Remodelling a nanobody against a leucine-rich repeat variant from Nostoc

Our target is a leucine-rich repeat variant from Nostoc sp. CENA543, and the binder is a nanobody, a single antibody domain of 121 residues. Both are numbered sequentially along the chains shown here, so the loop positions don't follow an antibody numbering scheme.

Target sequence: MAKLIELAEGRSSQRAWVAIHPSLPTQILSRLAADIDSDVRLNVAINPHTPVDILVKLADDKNSKVRFHTAINPNTPSSLSQQLLSNLANDKDSMIRLHVAKFLETPVDVLVQLAQDEHSEVRRAANNNPNR
Starting binder sequence: QVQLVESGGGLVQAGGSLRLSCAASGRFQLILIAGWFRQAPGKEREFVAVVTWLSGSTDYAHSVKGRFTISRDNAKNTVYLQMNSLKPEDTAVYYCAVRALLPGRRYRTYWGQGTQVTVSS

Backbone model:
């Protein structure tokens, strides 16, 4: 506990490392979810124990990678996940669109859109998704 | 079931270089995080390097910073560790670890079987 608190107050790499710790107290997760460094916020979105109220806030994050990991987090409600994925299918970053195309819970209409994506790897991933 | 296959270990003289590879295969949706850990005889397993898969962001143990580089190839589901300026202190079994997203949004961490790196003076 004391070591986790110390790392959460350290450099951004230490804060990012602490953010994925499975036993991190909710107060520390909430603080790291507002960190100026998007890598710290990203790791909060990745943490499978992040509470729903924090994930709802991360769903509006300016960073699309944070929003993607929020969409796939186990605690994110399905309706919010689907809303995020529909938006992220239009992201300018083809890596985001590729990851949306690979995710099994991506809605079928989103996969149909991505099957016509400009990037060949995105089209391939959408066509190979077993839920299409 | 996810399988991790490590390669690239071996014997090298101090100052030399090695490149480790770890390929993930099997039933998973996405890789979330990948990393390398090592364990020297009589010591606990220690963190070496980590990469967040989507962002490509990396972090390193202080003892290897500037000498080791973690990278990944998204198309091959493979994580690499480039080890330069190797020292006898780097002698250990190196393990790759992958945290994967499984069906049903379950997270699971998988470990490789380990690859021996021996650095002679």

A word of caution before we begin: every structure here, and every verdict on binding, is computed, and nothing has been measured.

Now the site. The nanobody lies across a row of helices and the loops joining them. At one end of the target's surface is W17, which meets the binder's V50 and F47. In the middle, D39 takes a hydrogen bond with the binder's S57, and the binder's L54 nestles among the target's K65, F68, M95, I96 and H99. The binder's L30, in CDR1, covers F68, H99 and K102. CDR3 handles the loops: the binder's R105 forms a salt bridge with the target's E105 and hydrogen-bonds to the backbone of N73 and T76, while Y107 rests on I46, P48 and P74 and hydrogen-bonds to the backbone of I46. We make substitutions in this binder, and each mutant is compared with the template, meaning the best design so far.

1. I'd call V50F a loser for binding the target, as predicted. Position 50 is in CDR2, and in the template its valine sits against the target's W17. The phenylalanine still meets W17, and the binder's F37 now reaches that tryptophan too. So the mutant has more aromatic contact and a poorer prediction. My inference is that the larger ring is simply too bulky for this spot, though the contacts themselves don't show why. The template keeps V50.

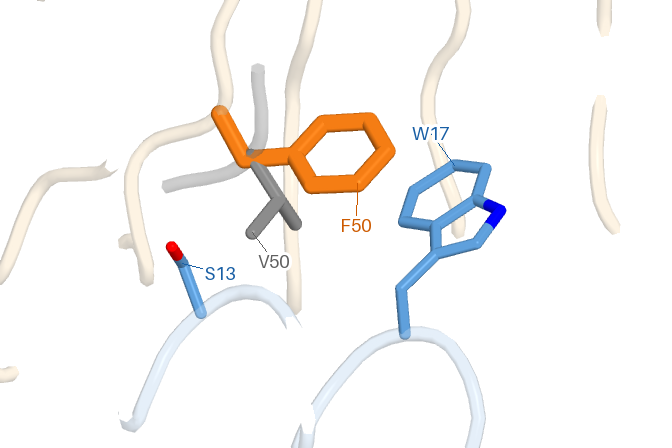
Close-up of V50F, with the old side chain gray, the new one orange, and the target's S13 and W17 blue. Only one of the repeated predictions is pictured each time, with dashes for its possible hydrogen bonds; the text goes by what most predictions agree on, which may be fewer bonds.

2. The T52I substitution is predicted to enhance affinity for the target. This is CDR2 again, near the target's L42, N43 and I46. Threonine makes only slight contact with those three, and isoleucine makes the same slight contact, so the list of neighbours doesn't change. What changes is the character of the side chain: a hydroxyl gives way to a purely apolar group. Next to L42 and I46 that is plausibly a better match, but it's an inference. I52 goes into the template.

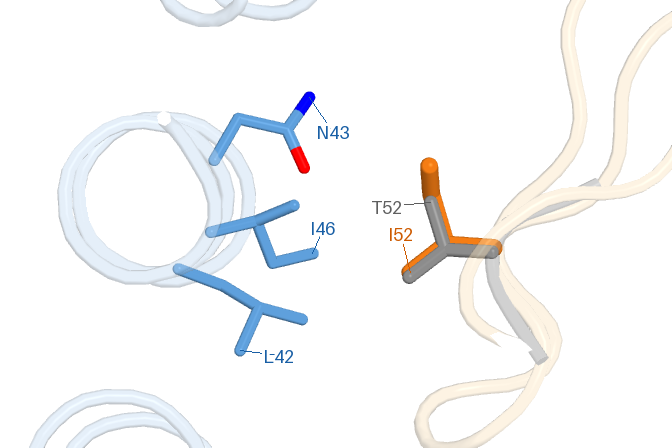
Close-up of T52I, showing the target's L42, N43 and I46.

3. From what the model says, R108K likely has no effect on binding. R108 is late in CDR3 and has no lasting contact with the target, and K108 has none either. The substitution also keeps the positive charge. With nothing touching before or after, a flat result is what we'd expect. The template still carries R108.

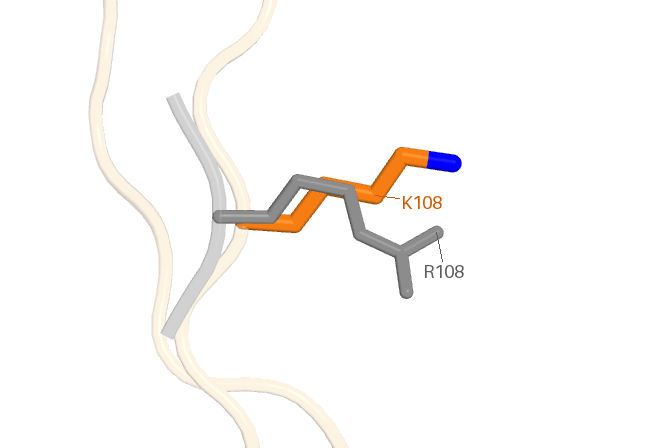
Close-up of R108K, where no target residue is close enough to be drawn.

4. Once I52T/L101V/R106E/R108Y is introduced, the binder becomes a much weaker binder, at least in the prediction. The first substitution puts back the original threonine in CDR2, and T52 now rests on the target's L42. The other three are in CDR3. There L101 covers the target's I72 and F103, whereas the shorter V101 only grazes I72. Positions 106 and 108 have no steady partner in either version. Away from the substitutions, the binder's L30 lets go of H99. Lost apolar contact from L101 may contribute, but four changes arrive together and we can't divide the blame. None is kept.

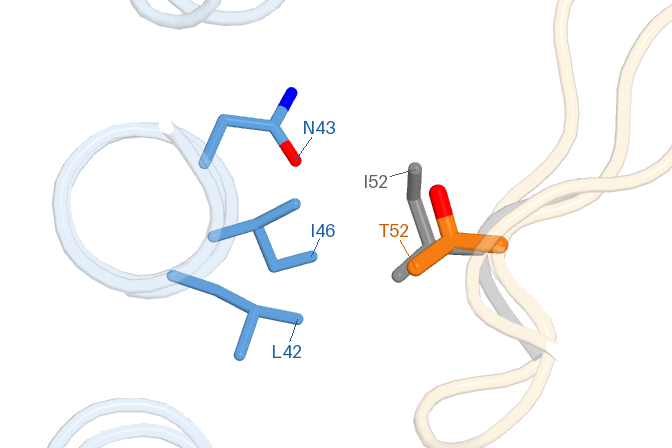
Close-up of I52T from this mutant, showing the target's L42, N43 and I46.

5. The L54M/S55Y/L101V/Y107L variant — drop; it is predicted to bind the target far worse. Look at what these residues do in the template. In CDR2, L54 is surrounded by the target's K65, F68, H69, M95, I96 and H99, and S55 sits on K65. In CDR3, L101 covers I72 and F103, and Y107 has its contacts with I46, P48 and P74 plus the hydrogen bond to the I46 backbone. For the mutant, the model can't settle on a trustworthy placement, so we have no reliable new contacts to compare. Four substitutions at busy positions go in at once, and which one does the damage stays open. The template is unchanged.

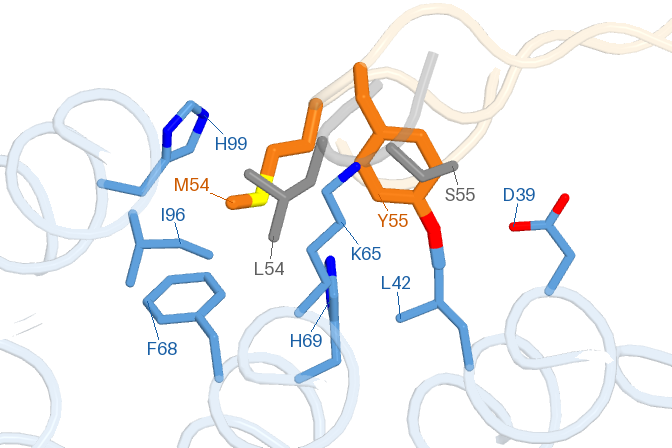
Close-up of L54M and S55Y from this mutant, showing the target's D39, L42, K65, F68, H69, I96 and H99.

6. I'd call D59S neutral for binding the target, on this prediction. D59 is at the far end of CDR2, where it just reaches the target's S13. Serine is shorter, carries no charge, and makes no steady contact. The likely reading is that so faint a contact was contributing little. D59 stays in the template.

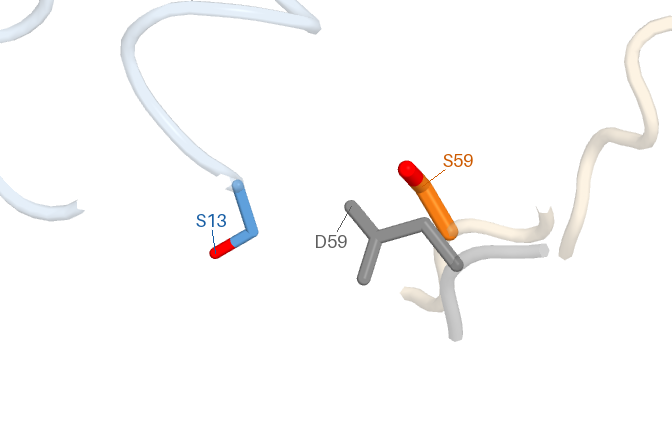
Close-up of D59S, showing the target's S13.

7. The R99L substitution enhances predicted affinity for the target. R99 is at the start of CDR3 and brushes the target's P48. L99 doesn't touch the target steadily at all. So a charged side chain leaves, an apolar one arrives, the direct contact fades, and the prediction improves. The contacts don't explain that, and I'd rather leave it unexplained than invent a story. L99 joins I52 in the template.

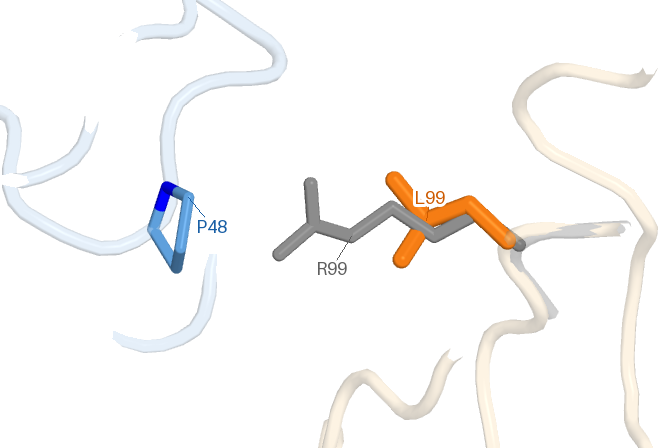
Close-up of R99L, showing the target's P48.

8. From what the model says, V50F likely diminishes binding. This is the substitution from the first mutant, now tested with I52 and L99 in place. Once more valine and phenylalanine both sit against the target's W17, so the contact is kept and the prediction still drops. Too much bulk remains my best guess. What we gain is consistency: the changed background doesn't rescue it. V50 stays.

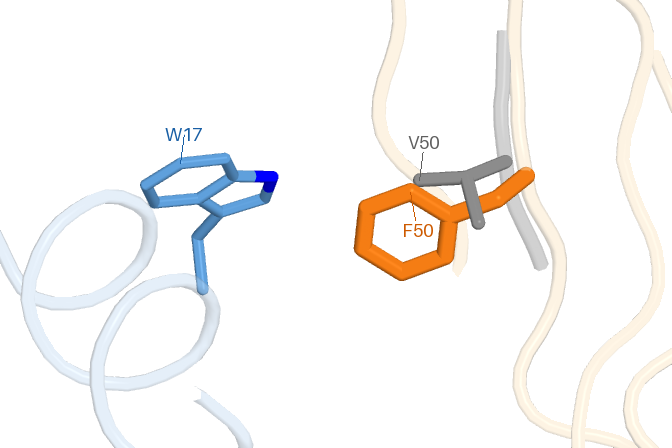
Close-up of V50F in the newer template, showing the target's W17.

9. Once Y107N is introduced, the binder becomes a weaker binder, according to the model. Y107, in CDR3, does two jobs: its ring lies on the target's I46, P48 and P74, and its side chain hydrogen-bonds to the backbone of I46. N107 keeps the hydrogen bond and loses the rest. Elsewhere the binder's I33 moves onto I46 and I52 onto L42, which evidently doesn't make up for it. The inference is that a small polar side chain can't replace the apolar contact tyrosine was making. Y107 is retained.

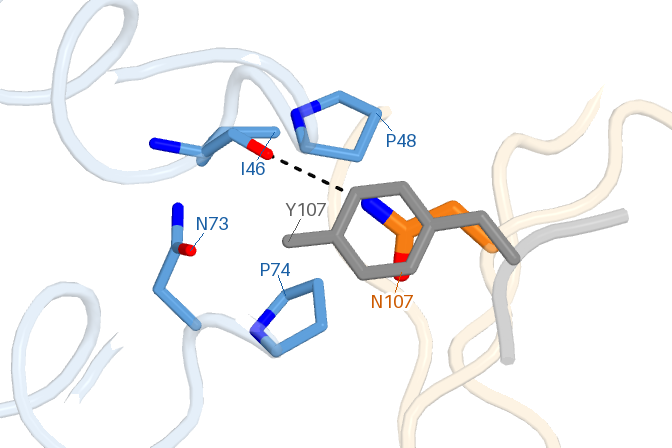
Close-up of Y107N, showing the target's I46, P48, N73 and P74.

10. The D59S variant — no gain, no loss, in the prediction. We've seen this one as well, but in the current template D59 leans on the target's W17 instead of reaching for S13. Serine gives up that contact, and the binder's F47 settles on W17 in its place. That replacement may be why the balance holds. Either way, position 59 looks tolerant in both backgrounds. The template keeps D59.

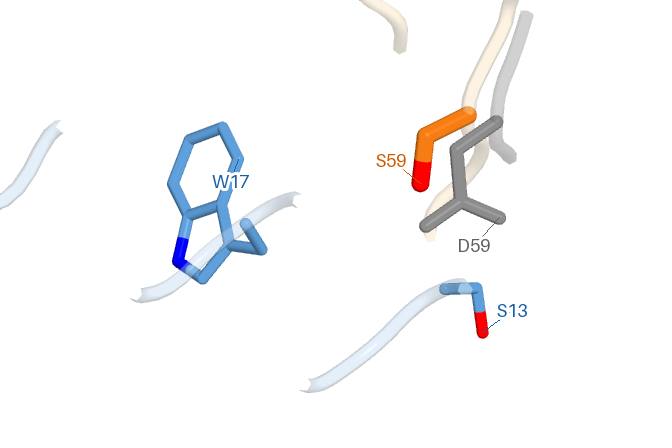
Close-up of D59S in the newer template, showing the target's S13 and W17.

11. I'd call I33T/V50F/I52R/Y107G neutral for binding the target, again as a prediction. A lot moves for a flat result. In CDR2, R52 forms a salt bridge with the target's D39, hydrogen-bonds to N43 and lies along L42, while F50 touches both W17 and N43. In CDR1, T33 shifts from W17 to I46. In CDR3, G107 loses the hydrogen bond and nearly all of tyrosine's contact. The binder's L30 also comes away from F68, H99 and K102, while L32, F37 and F47 pick up new contacts. Perhaps the new charge pairing with D39 offsets some of the losses, but the mutant can't isolate it. Nothing is carried forward.

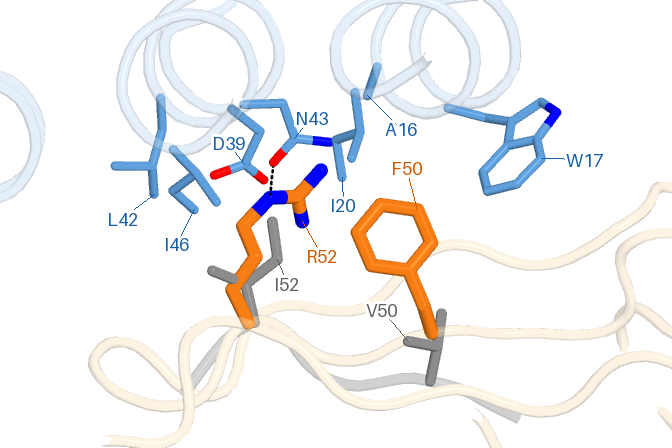
Close-up of I52R and V50F from this mutant, showing the target's A16, W17, I20, D39, L42, N43 and I46.

12. The L32I/S57G/D59S/Y107R substitutions are predicted, together, to enhance affinity for the target. In CDR1, L32 only skims H69 and I72, while I32 sits firmly on I46 and H69. In CDR2, S57 gives up its hydrogen bond to D39 on becoming glycine, but the neighbouring S55 picks one up, and I52 now contacts D39 and L42. S59 stays against W17. In CDR3, R107 keeps the hydrogen bond to the I46 backbone without tyrosine's wider contact. The binder's Q29 loses F103. The D39 hydrogen bond is handed over rather than lost, which may help, but no single substitution can claim the gain. All four enter the template.

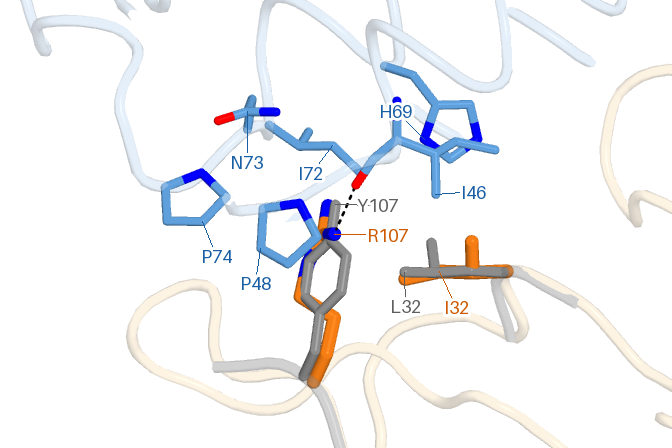
Close-up of Y107R and L32I from this mutant, showing the target's I46, P48, H69, I72, N73 and P74.

13. From what the model says, I33V/L54F/S55F/R107W likely diminishes binding, and by a wide margin. It isn't for want of contact. F55 spreads over the target's K65, F68, H69, I96 and H99, W107 covers P48, I72, N73 and P74, and V33 sits on I46. But F54 keeps only F68 and H99 of leucine's four neighbours, and S55's hydrogen bond to D39 is gone. So is Q29's to the L104 backbone, and L30 leaves F68 and H99. A fair inference is that large aromatic groups displace contacts the template relies on, though the four changes can't be separated. The template stands.

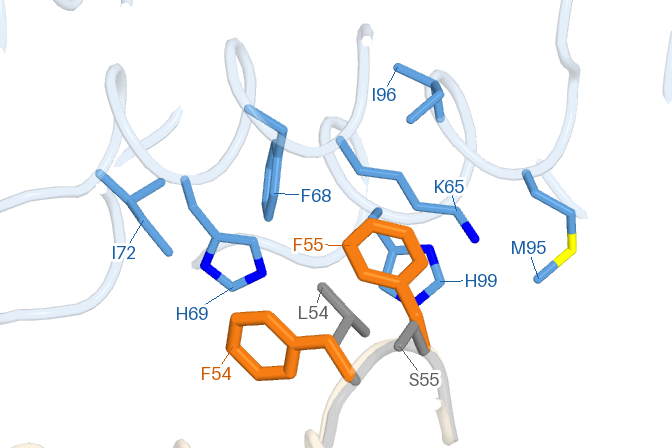
Close-up of L54F and S55F from this mutant, with the old binder laid onto the new pose, showing the target's K65, F68, H69, I72, M95, I96 and H99.

14. Once G104V is introduced, the binder becomes a weaker binder in the model's estimate. G104, in CDR3, barely meets the target's E105, and V104 doesn't meet the target steadily. The telling changes are next door: the binder's P103 leaves L104, and R105 loses both P74 and its hydrogen bond to the T76 backbone. The binder's K65 also ends up near the target's R11, two positive charges together. I infer that valine's added bulk disturbs the loop around it. G104 stays.

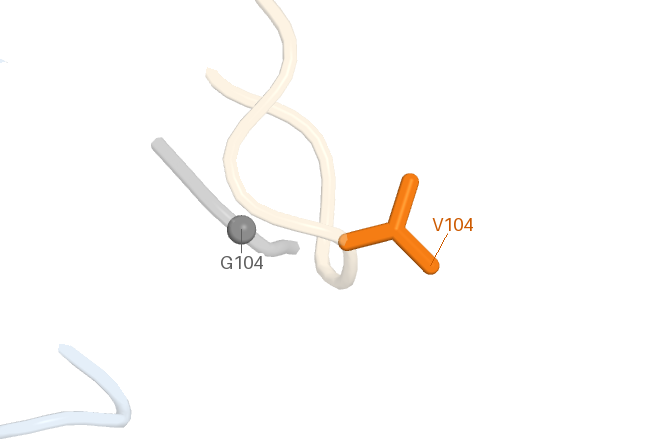
Close-up of G104V, with the old binder laid onto the new pose and no target residue close enough to be drawn.

15. The L30D variant — drop; it is predicted to bind the target worse. L30, in CDR1, lies over the target's F68, H99 and K102. D30 looks attractive on paper, with a salt bridge to K102 and a hydrogen bond to H99, but the contact with F68 disappears. The inference is that the polar gains don't repay the lost apolar contact. The template keeps L30.

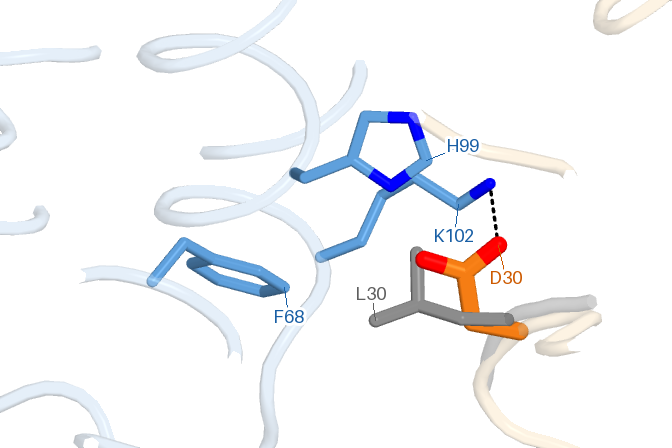
Close-up of L30D, showing the target's F68, H99 and K102.

That leaves the template from mutant 12 as the overall best. It carries T52I, R99L, L32I, S57G, D59S and Y107R, and is predicted to bind far better than the starting binder.

Final binder sequence: QVQLVESGGGLVQAGGSLRLSCAASGRFQLIIIAGWFRQAPGKEREFVAVVIWLSGGTSYAHSVKGRFTISRDNAKNTVYLQMNSLKPEDTAVYYCAVLALLPGRRRRTYWGQGTQVTVSS

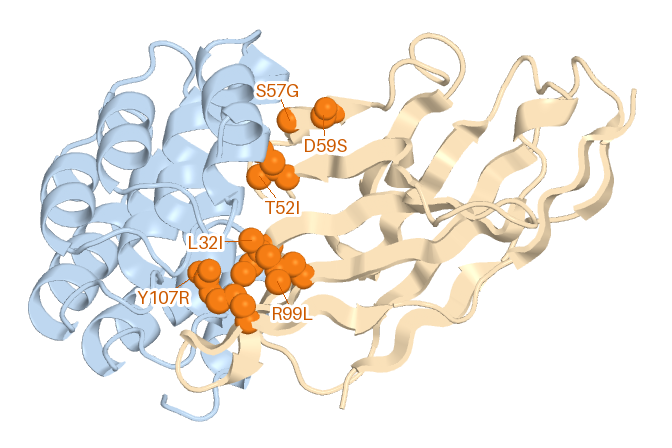
The whole final complex, with the target pale blue, the binder pale orange, and the side chains that differ from the start shown as orange spheres.

So what does this target want from a binder? Start with the apolar patch around F68 and H99. The predictions favor leucine at 30, where aspartate loses even with a salt bridge to K102. They also favor leaving L54 and S55 alone: both groups of substitutions that altered them fare far worse, although neither group isolates them.

Beside W17, keep valine at 50. Phenylalanine loses each time it is tried alone, and is merely tolerated within one neutral group. Near L42 and I46, isoleucine at 52 beats threonine. Arginine there appears only in that same neutral group, so its pairing with D39 remains an open question.

In CDR3, keep glycine at 104, and preferably leucine at 101, since valine appears only in two groups that do badly. R105, with its salt bridge to E105 and its hydrogen bonds to loop backbone, looks like an anchor, but it was never substituted. At 107, a side chain that hydrogen-bonds to the I46 backbone seems useful but not sufficient: asparagine does so and still loses to tyrosine, while arginine does so within a winning group. Leucine at 99 helps for reasons the contacts don't reveal.

Positions 59 and 108 tolerate the changes tried alone, serine and lysine, so they are poor places to look for gains. What the predictions advise against is extra bulk at 50 or 104, and trading apolar contact for charge at 30. More contact, on its own, is no guarantee of a better binder.